Mutating a minibinder against a DUF4829 domain-containing protein

The target is a DUF4829 domain-containing protein from Bacillaceae.

Target sequence: MSEEELKSYELFGKEYDTNYLKGFSPEKIILIYIHSAVIDDIEAIYSLTYIDGELPDFDTFKEKYYKNLNISNLEIALDFRYYDSIKIKQEDSNGILVELMVNYGRYTVSTLMGLKKENDIWKIELSDLFKK

Starting binder: DEKRIERLKKQFSKIVTVRLRRLRRFVRAQSDDDDDDDEEELERAERFFADLVRKENEEFLKSNKGNREEEFRAIEQLIDFVHRFMKRFLSQ

Co-folded model of the target and the binder:
Amino acid sequence: MSEEELKSYELFGKEYDTNYLKGFSPEKIILIYIHSAVIDDIEAIYSLTYIDGELPDFDTFKEKYYKNLNISNLEIALDFRYYDSIKIKQEDSNGILVELMVNYGRYTVSTLMGLKKENDIWKIELSDLFKK
Amino acid sequence: DEKRIERLKKQFSKIVTVRLRRLRRFVRAQSDDDDDDDEEELERAERFFADLVRKENEEFLKSNKGNREEEFRAIEQLIDFVHRFMKRFLSQ
Repeated sequence: MSEEELKSYELFGKEYDTNYLKGFSPEKIILIYIHSAVIDDIEAIYSLTYIDGELPDFDTFKEKYYKNLNISNLEIALDFRYYDSIKIKQEDSNGILVELMVNYGRYTVSTLMGLKKENDIWKIELSDLFKK
Repeated sequence: DEKRIERLKKQFSKIVTVRLRRLRRFVRAQSDDDDDDDEEELERAERFFADLVRKENEEFLKSNKGNREEEFRAIEQLIDFVHRFMKRFLSQ
């Protein structure tokens, strides 16, 4: 990250205002999201989340996150924090699908992370995981 | 700062639990179900991770400086170590 990007990220971490993340690449947003999951920063996670239709209020999101998503999200974060490859698998005007891969020797694990662009800010799409 | 230390302890424990669960699924998906060598090796890994968490908690409590940078560094060290351990273990 550039010096200006580090300053913007620090401000984001204090205020949770994603306007400080305008112009950040999808890769940088993914890494910020992964880091937020590792340190259990629920405010950062919420602010970086895109849900098609309606984003619930913070308290509702927090309850569902810790009930249904926290452990799986942490598992993804711990595998892919040190990804060996990152590839855009699909891209259109509304969003992108990014593949992360880590190689454990004979075993390869991959995950797909969807992102949507909202007001020139990339956010992690959790619509499918958050339903139900 | 007692609340922050307790949160850090909970996060360390959660990270170890999640990584051990991941390791078990890899081992069991790869081998026949009742390979005694794999189970013995997995128990050694569990003991190793438990020791790691205990040492990190002790070092954190000794520092008296539960500032955010030390908290971040401790988590980073745990994650980095656990990741490298899994790569070595699974590459055998």

Nothing here is measured: all structures and outcomes are computed predictions.

Trial 1 combines Gln30→Arg in the binder's first helix with Glu76→Asn in its third, and is predicted to improve binding. Arg30 still rests against target Tyr107 but loses the glutamine's hydrogen bond, while Asn76 gives up a salt bridge to target Arg81. Those losses don't explain the gain. Both mutations enter the baseline, the best design so far.

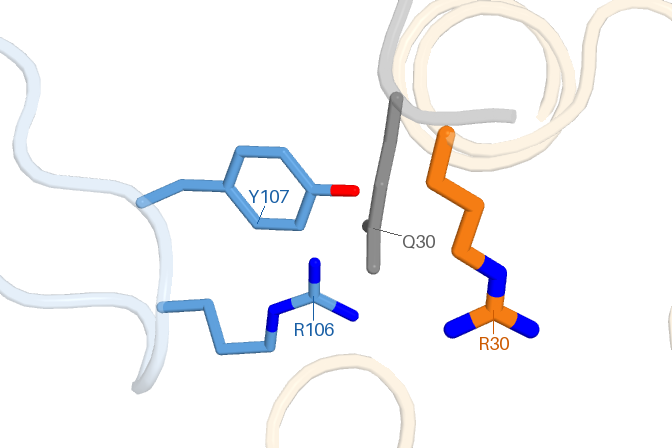
Gln30→Arg beside target Arg106 and Tyr107, with the old side chain gray, the new one orange and target residues blue. Only one of the repeated predictions is pictured each time, with dashes for its possible hydrogen bonds; some don't hold up in repeat predictions, and the text doesn't count them.

Trial 2, Arg22→Lys with Arg54→Glu and Phe72→Asn, probably binds tighter than the baseline, going by the prediction. Arg22 pairs only with target Asp79 in the baseline, whereas Lys22 bridges both Glu75 and Asp79. Asn72 settles against target Ile39, where Phe72 only grazed His35, and position 54 in the second helix has no lasting contact. Either new interaction could help, and all three mutations carry forward.

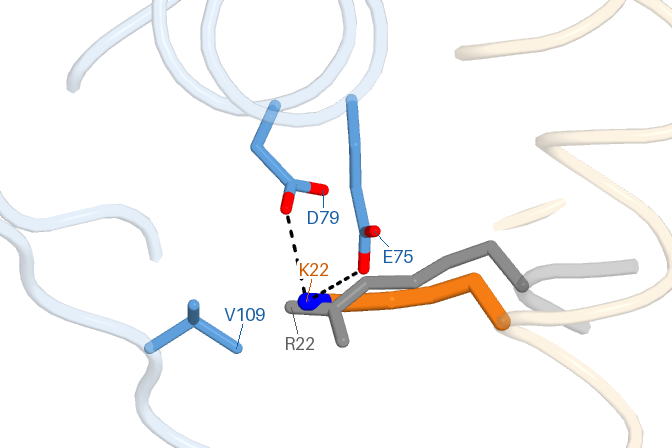
Arg22→Lys with target Glu75, Asp79 and Val109.

With Arg7→Asp and Val18→Tyr in place for trial 3, the binder is predicted to fall far below the baseline. No reliable pose emerges. Arg7 had hydrogen-bonded to the target backbone at Ile39 and Asp40, and Val18 sat against target Glu75 and Leu78. Aspartate may be repelled near Asp40, and tyrosine may be too bulky to fit between the helices.

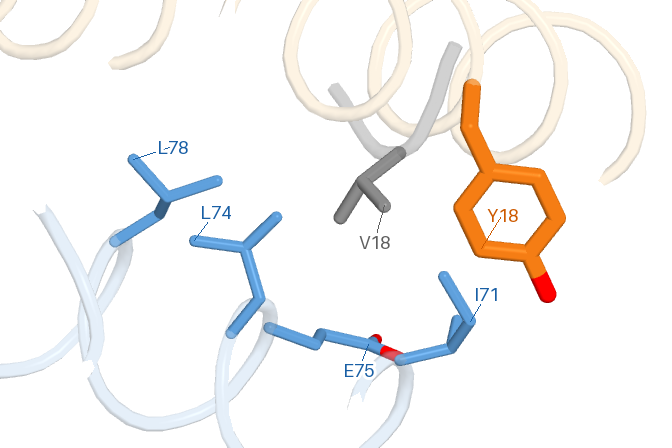
Val18→Tyr laid onto the earlier pose, with target Ile71, Leu74, Glu75 and Leu78.

In trial 4, Arg7→Tyr and Leu90→Asp make the predicted interaction much weaker than the baseline's. The binder again cannot be placed with confidence. Besides replacing Arg7, this swaps a leucine lying against target Tyr104 for a charge, which is probably costly beside an aromatic ring.

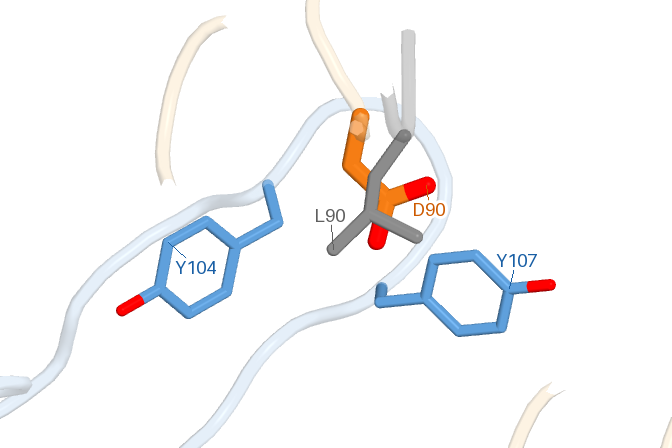
Leu90→Asp laid onto the earlier pose, with target Tyr104 and Tyr107.

The predicted outcome for trial 5, Asp80→Gly with Lys87→Glu, is a wash. Position 80 loses its hydrogen bond to target Tyr82. Position 87 loses a salt bridge to target Asp84, a hydrogen bond to the Asn103 backbone and packing against Tyr104. These contacts may be dispensable, or offset by binder Arg30 now touching target Tyr107. The baseline stays.

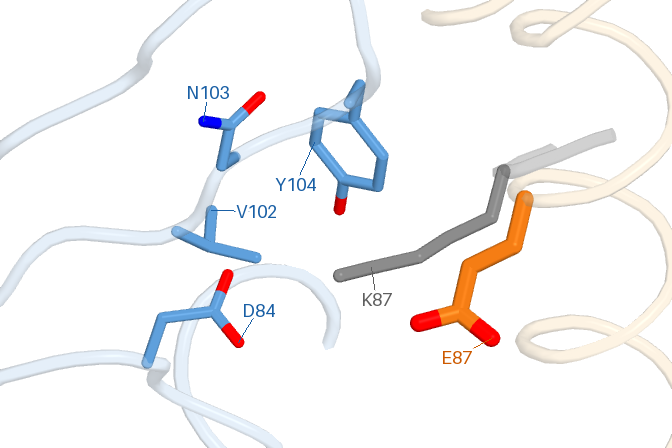
Lys87→Glu with target Asp84, Asn103 and Tyr104.

Trial 6, Asp80→Asn with His83→Phe, sharply weakens predicted binding. There is no trustworthy pose to inspect. His83 had nestled against target Tyr82 and Tyr104, and phenylalanine is larger and lacks its polar nitrogens. Since position 80 accepted glycine, suspicion falls on Phe83, though it isn't tested alone.

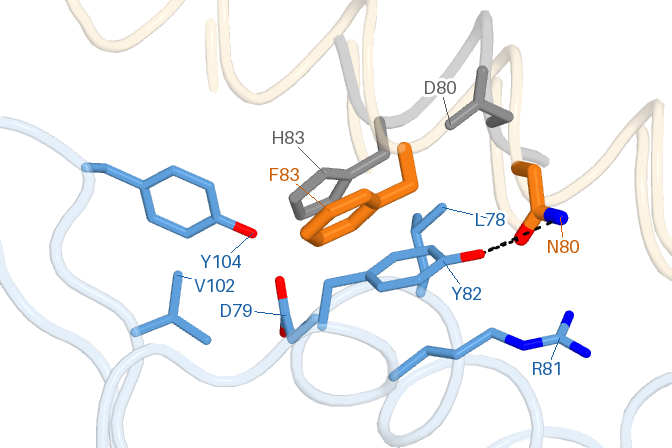
His83→Phe and Asp80→Asn with target Arg81, Tyr82 and Tyr104.

Trial 7 brings Phe26→Tyr and Leu90→Val, and is expected to be far looser than the baseline. Phe26 spans target Tyr104, Tyr107 and Val109, but Tyr26 keeps only the packing against Tyr107. Val90 still reaches Tyr104. Binder Arg19 and His83 lose their contacts with that ring, and Lys22 its bridge to target Glu75. The added hydroxyl or the shorter valine may unsettle the whole patch.

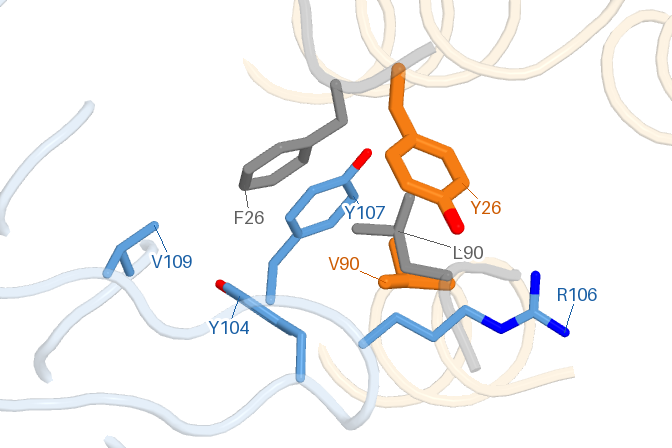
Phe26→Tyr and Leu90→Val with target Tyr104, Tyr107 and Val109.

With Lys87→Phe and Leu90→Ile in trial 8, the modelled binder underperforms the baseline. Both new side chains touch target Tyr104, but the lysine's polar contacts go, and binder Arg19 and His83 again let go of Tyr104. Simply surrounding that ring with hydrophobic groups appears insufficient.

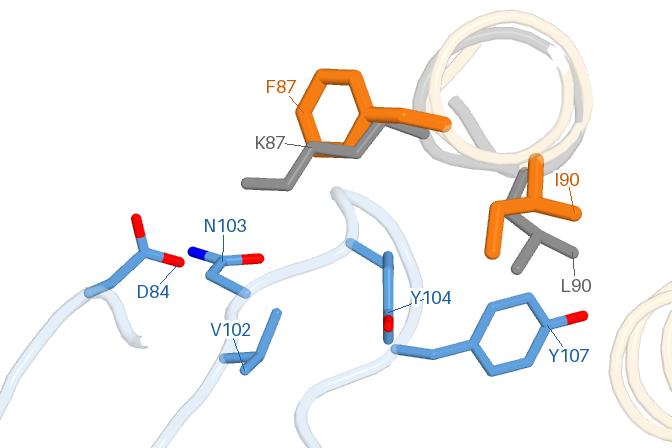
Lys87→Phe and Leu90→Ile with target Asp84, Tyr104 and Tyr107.

In trial 9, Asn76→Ala and Ile79→Ala make the computed interaction stronger. Ala76 drops a hydrogen bond to target Arg81, and Ala79 only brushes target Val38 and Leu78, where isoleucine packed. Binder Lys14 also leaves target Leu74, but Asp80 gains a salt bridge to target Arg81. Smaller, helix-friendly side chains may let the third helix seat better. Both alanines join the baseline.

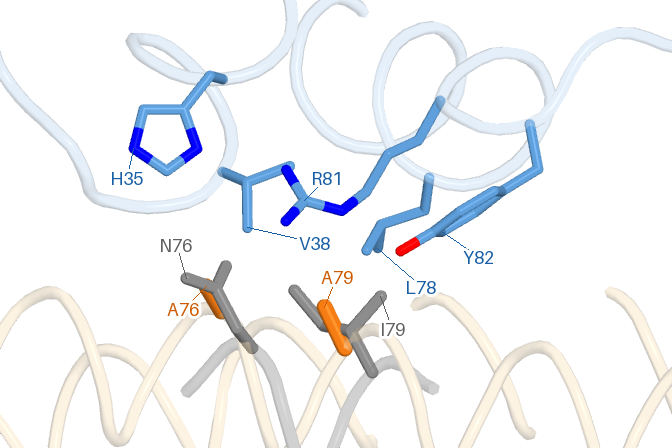
Asn76→Ala and Ile79→Ala with target Val38, Leu78 and Arg81.

The predicted result of trial 10, Arg24→Ala with Leu90→Phe, is a large loss. Position 24 has no stable target contact either way. Phe90 lies against target Tyr104 as leucine did, and binder Met86 joins it, so the contacts alone don't account for the drop.

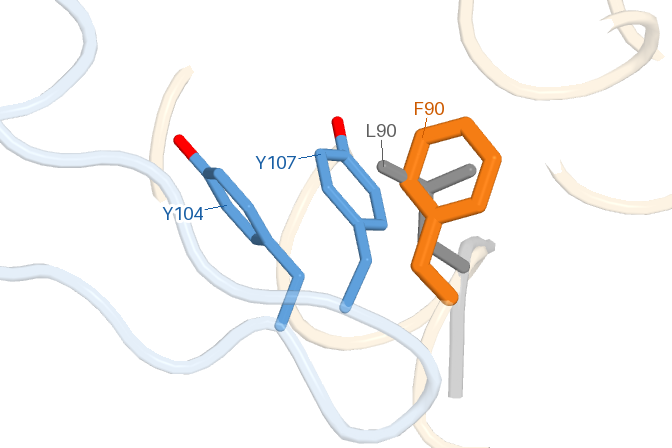
Leu90→Phe with target Tyr104 and Tyr107.

Trial 11, Gln11→Ile with Arg30→Glu, weakens predicted binding. Glu30 looks attractive, replacing a like-charge encounter with target Arg106 by a salt bridge and hydrogen-bonding to Tyr107. Ile11, however, stays against target Asp40 without the glutamine's hydrogen bond to the Val38 backbone. That loss may outweigh the new contacts.

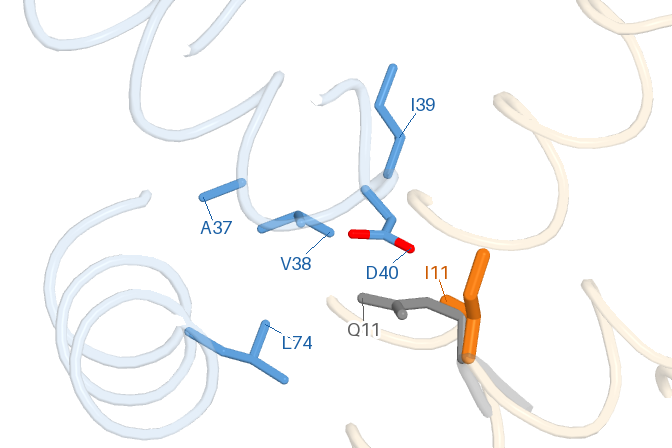
Gln11→Ile with target Val38, Ile39 and Asp40.

Trial 12 pairs Arg88→Glu with Leu90→Phe, and is modelled as much looser than the baseline. Position 88 stays off the interface. Phe90 touches target Tyr104 and Tyr107, while binder Arg19 loses its hydrogen bond to Tyr104. Two large losses sharing Phe90 suggest that the ring fits poorly, although each also removes an arginine elsewhere.

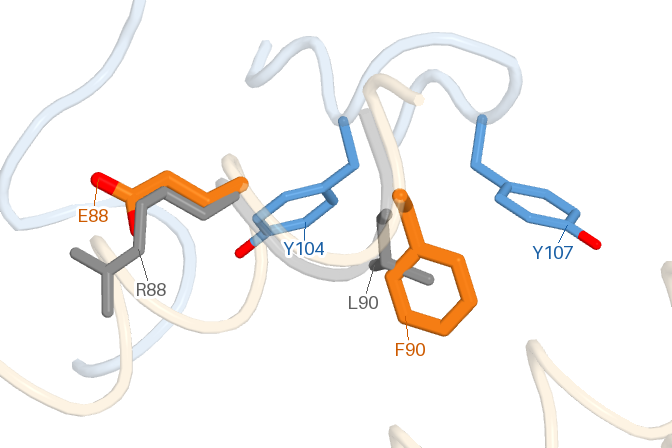
Leu90→Phe and Arg88→Glu with target Tyr104 and Tyr107.

Carrying Arg7→Val, Arg19→Phe and Lys87→Thr in trial 13, the binder is predicted to trail the baseline. Val7 loses the hydrogen bond to target Ile39, Phe19 gives up polar links to target Asp79 and Tyr104, and Thr87 those to target Asp84 and Asn103. Removing three positive charges facing an acidic surface plausibly costs more than new contacts elsewhere recover.

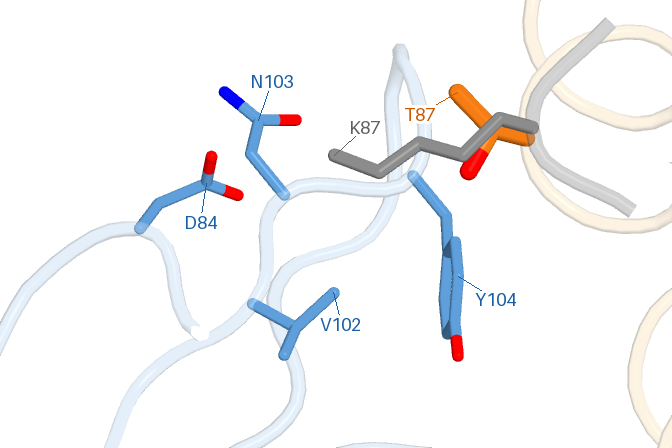
Lys87→Thr with target Asp84, Asn103 and Tyr104.

Relative to the baseline, trial 14's Arg19→Lys and Lys22→Arg make the predicted interaction weaker. Lys19 retains the links to target Asp79 and Tyr104, and Arg22 still bridges target Glu75 and Asp79. Position 19 trades packing against target Leu78 for a hydrogen bond to its backbone. The contacts offer no clear cause, but shape seems to matter as well as charge.

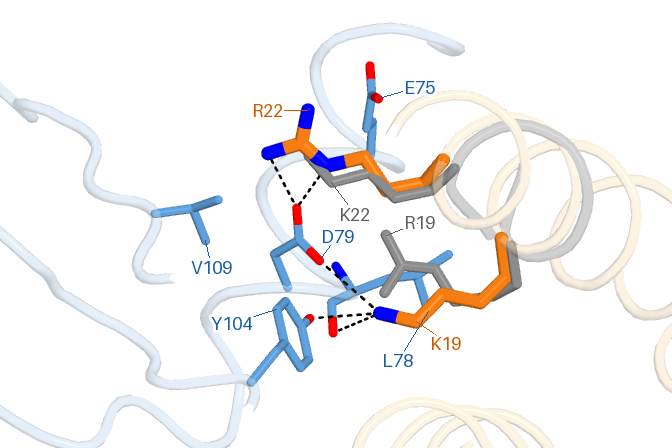
Arg19→Lys and Lys22→Arg with target Glu75, Leu78, Asp79 and Tyr104.

For trial 15, Arg30→Ile with Asn72→Tyr, the computed outcome is a loss. Position 30 shifts from target Arg106 to Tyr107. Tyr72 keeps target Ile39 and reaches Asp41, while binder Arg7 loses its bond to the Ile39 backbone. The larger ring may disturb that neighborhood, though either mutation could be responsible.

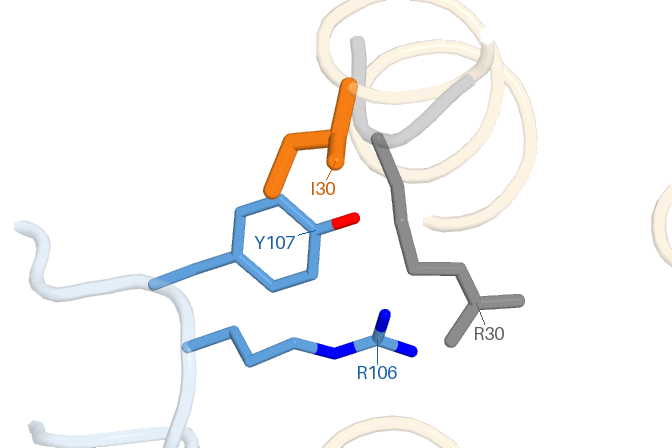
Arg30→Ile with target Arg106 and Tyr107.

Trial 16, combining Ile15→Met, Asn72→Val and Asp80→Gln, greatly weakens predicted binding. The pose is uncertain, leaving only the old contacts as clues. Ile15 fitted against target Leu74 and Leu78, Asn72 against target Ile39, and Asp80 engaged target Arg81 and Tyr82. Flexible methionine may fit the leucines less well, and glutamine cannot form the salt bridge to Arg81.

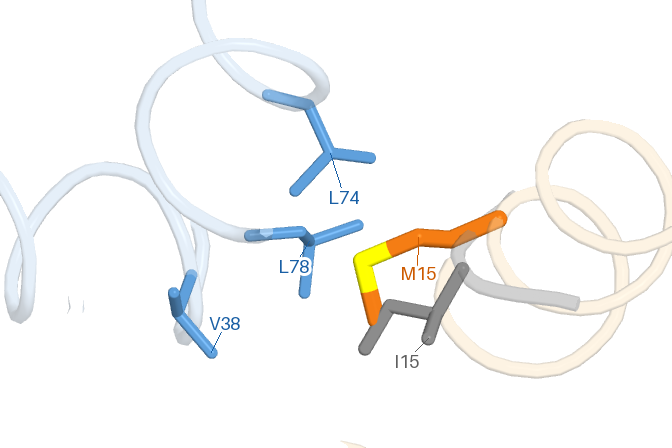
Ile15→Met laid onto the earlier pose, with target Val38, Leu74 and Leu78.

Trial 17, Lys22→Leu with Ser91→Tyr, is probably indistinguishable from the baseline in predicted binding. Leu22 forfeits the bridges to target Glu75 and Asp79, while Tyr91 leans on target Gly105, which serine hardly reached. The effects may cancel or both be small. Neither mutation is kept.

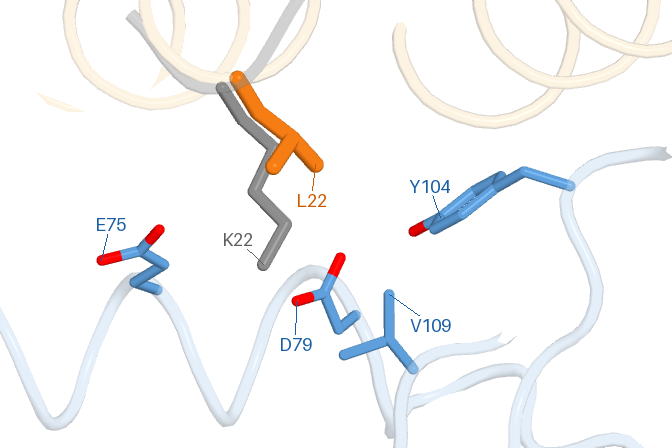
Lys22→Leu with target Glu75, Asp79 and Tyr104.

The best design comes from trial 9 and is predicted to bind far better than the start, with a confidently modelled interface. Its net mutations are Arg22→Lys, Gln30→Arg, Arg54→Glu, Phe72→Asn, Glu76→Ala and Ile79→Ala.

Final binder: DEKRIERLKKQFSKIVTVRLRKLRRFVRARSDDDDDDDEEELERAERFFADLVEKENEEFLKSNKGNREEENRAIAQLADFVHRFMKRFLSQ

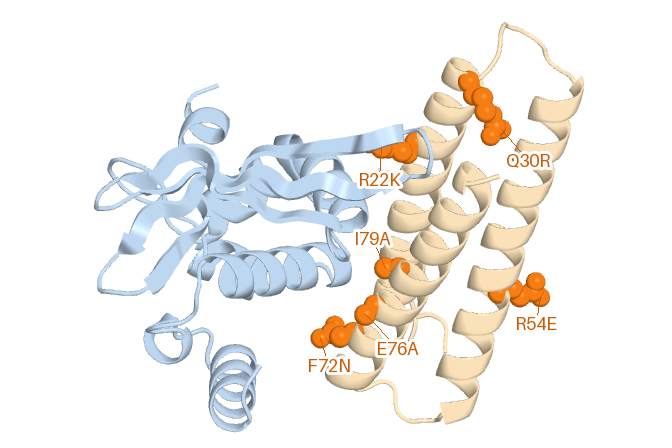
The final complex, with the target pale blue, the binder pale orange and side chains that differ from the start as orange spheres.

The predictions favor a first helix that meets target Glu75 and Asp79 with positive side chains (Arg19, Lys22 and Arg25) and covers target Leu78 with compact hydrophobic ones (Ile15 and Val18). They also favor hydrogen-bond donors, binder Arg7 and Gln11, facing the target backbone at Val38 and Ile39. On the third helix, they favor small residues at 76 and 79, with Asp80 and His83 beside target Arg81 and Tyr82. Binder Lys22 and Lys87 look more negotiable, since each is replaced once without a net loss.

The aromatic patch around target Tyr104 appears least forgiving, and is best served by binder Phe26 and Leu90. Every variant replacing Leu90 or Arg7 fares worse, so the predictions argue against changing either, and against added bulk at binder positions 18, 26 and 83. Because mutations always come in groups, these preferences for individual positions remain inferences.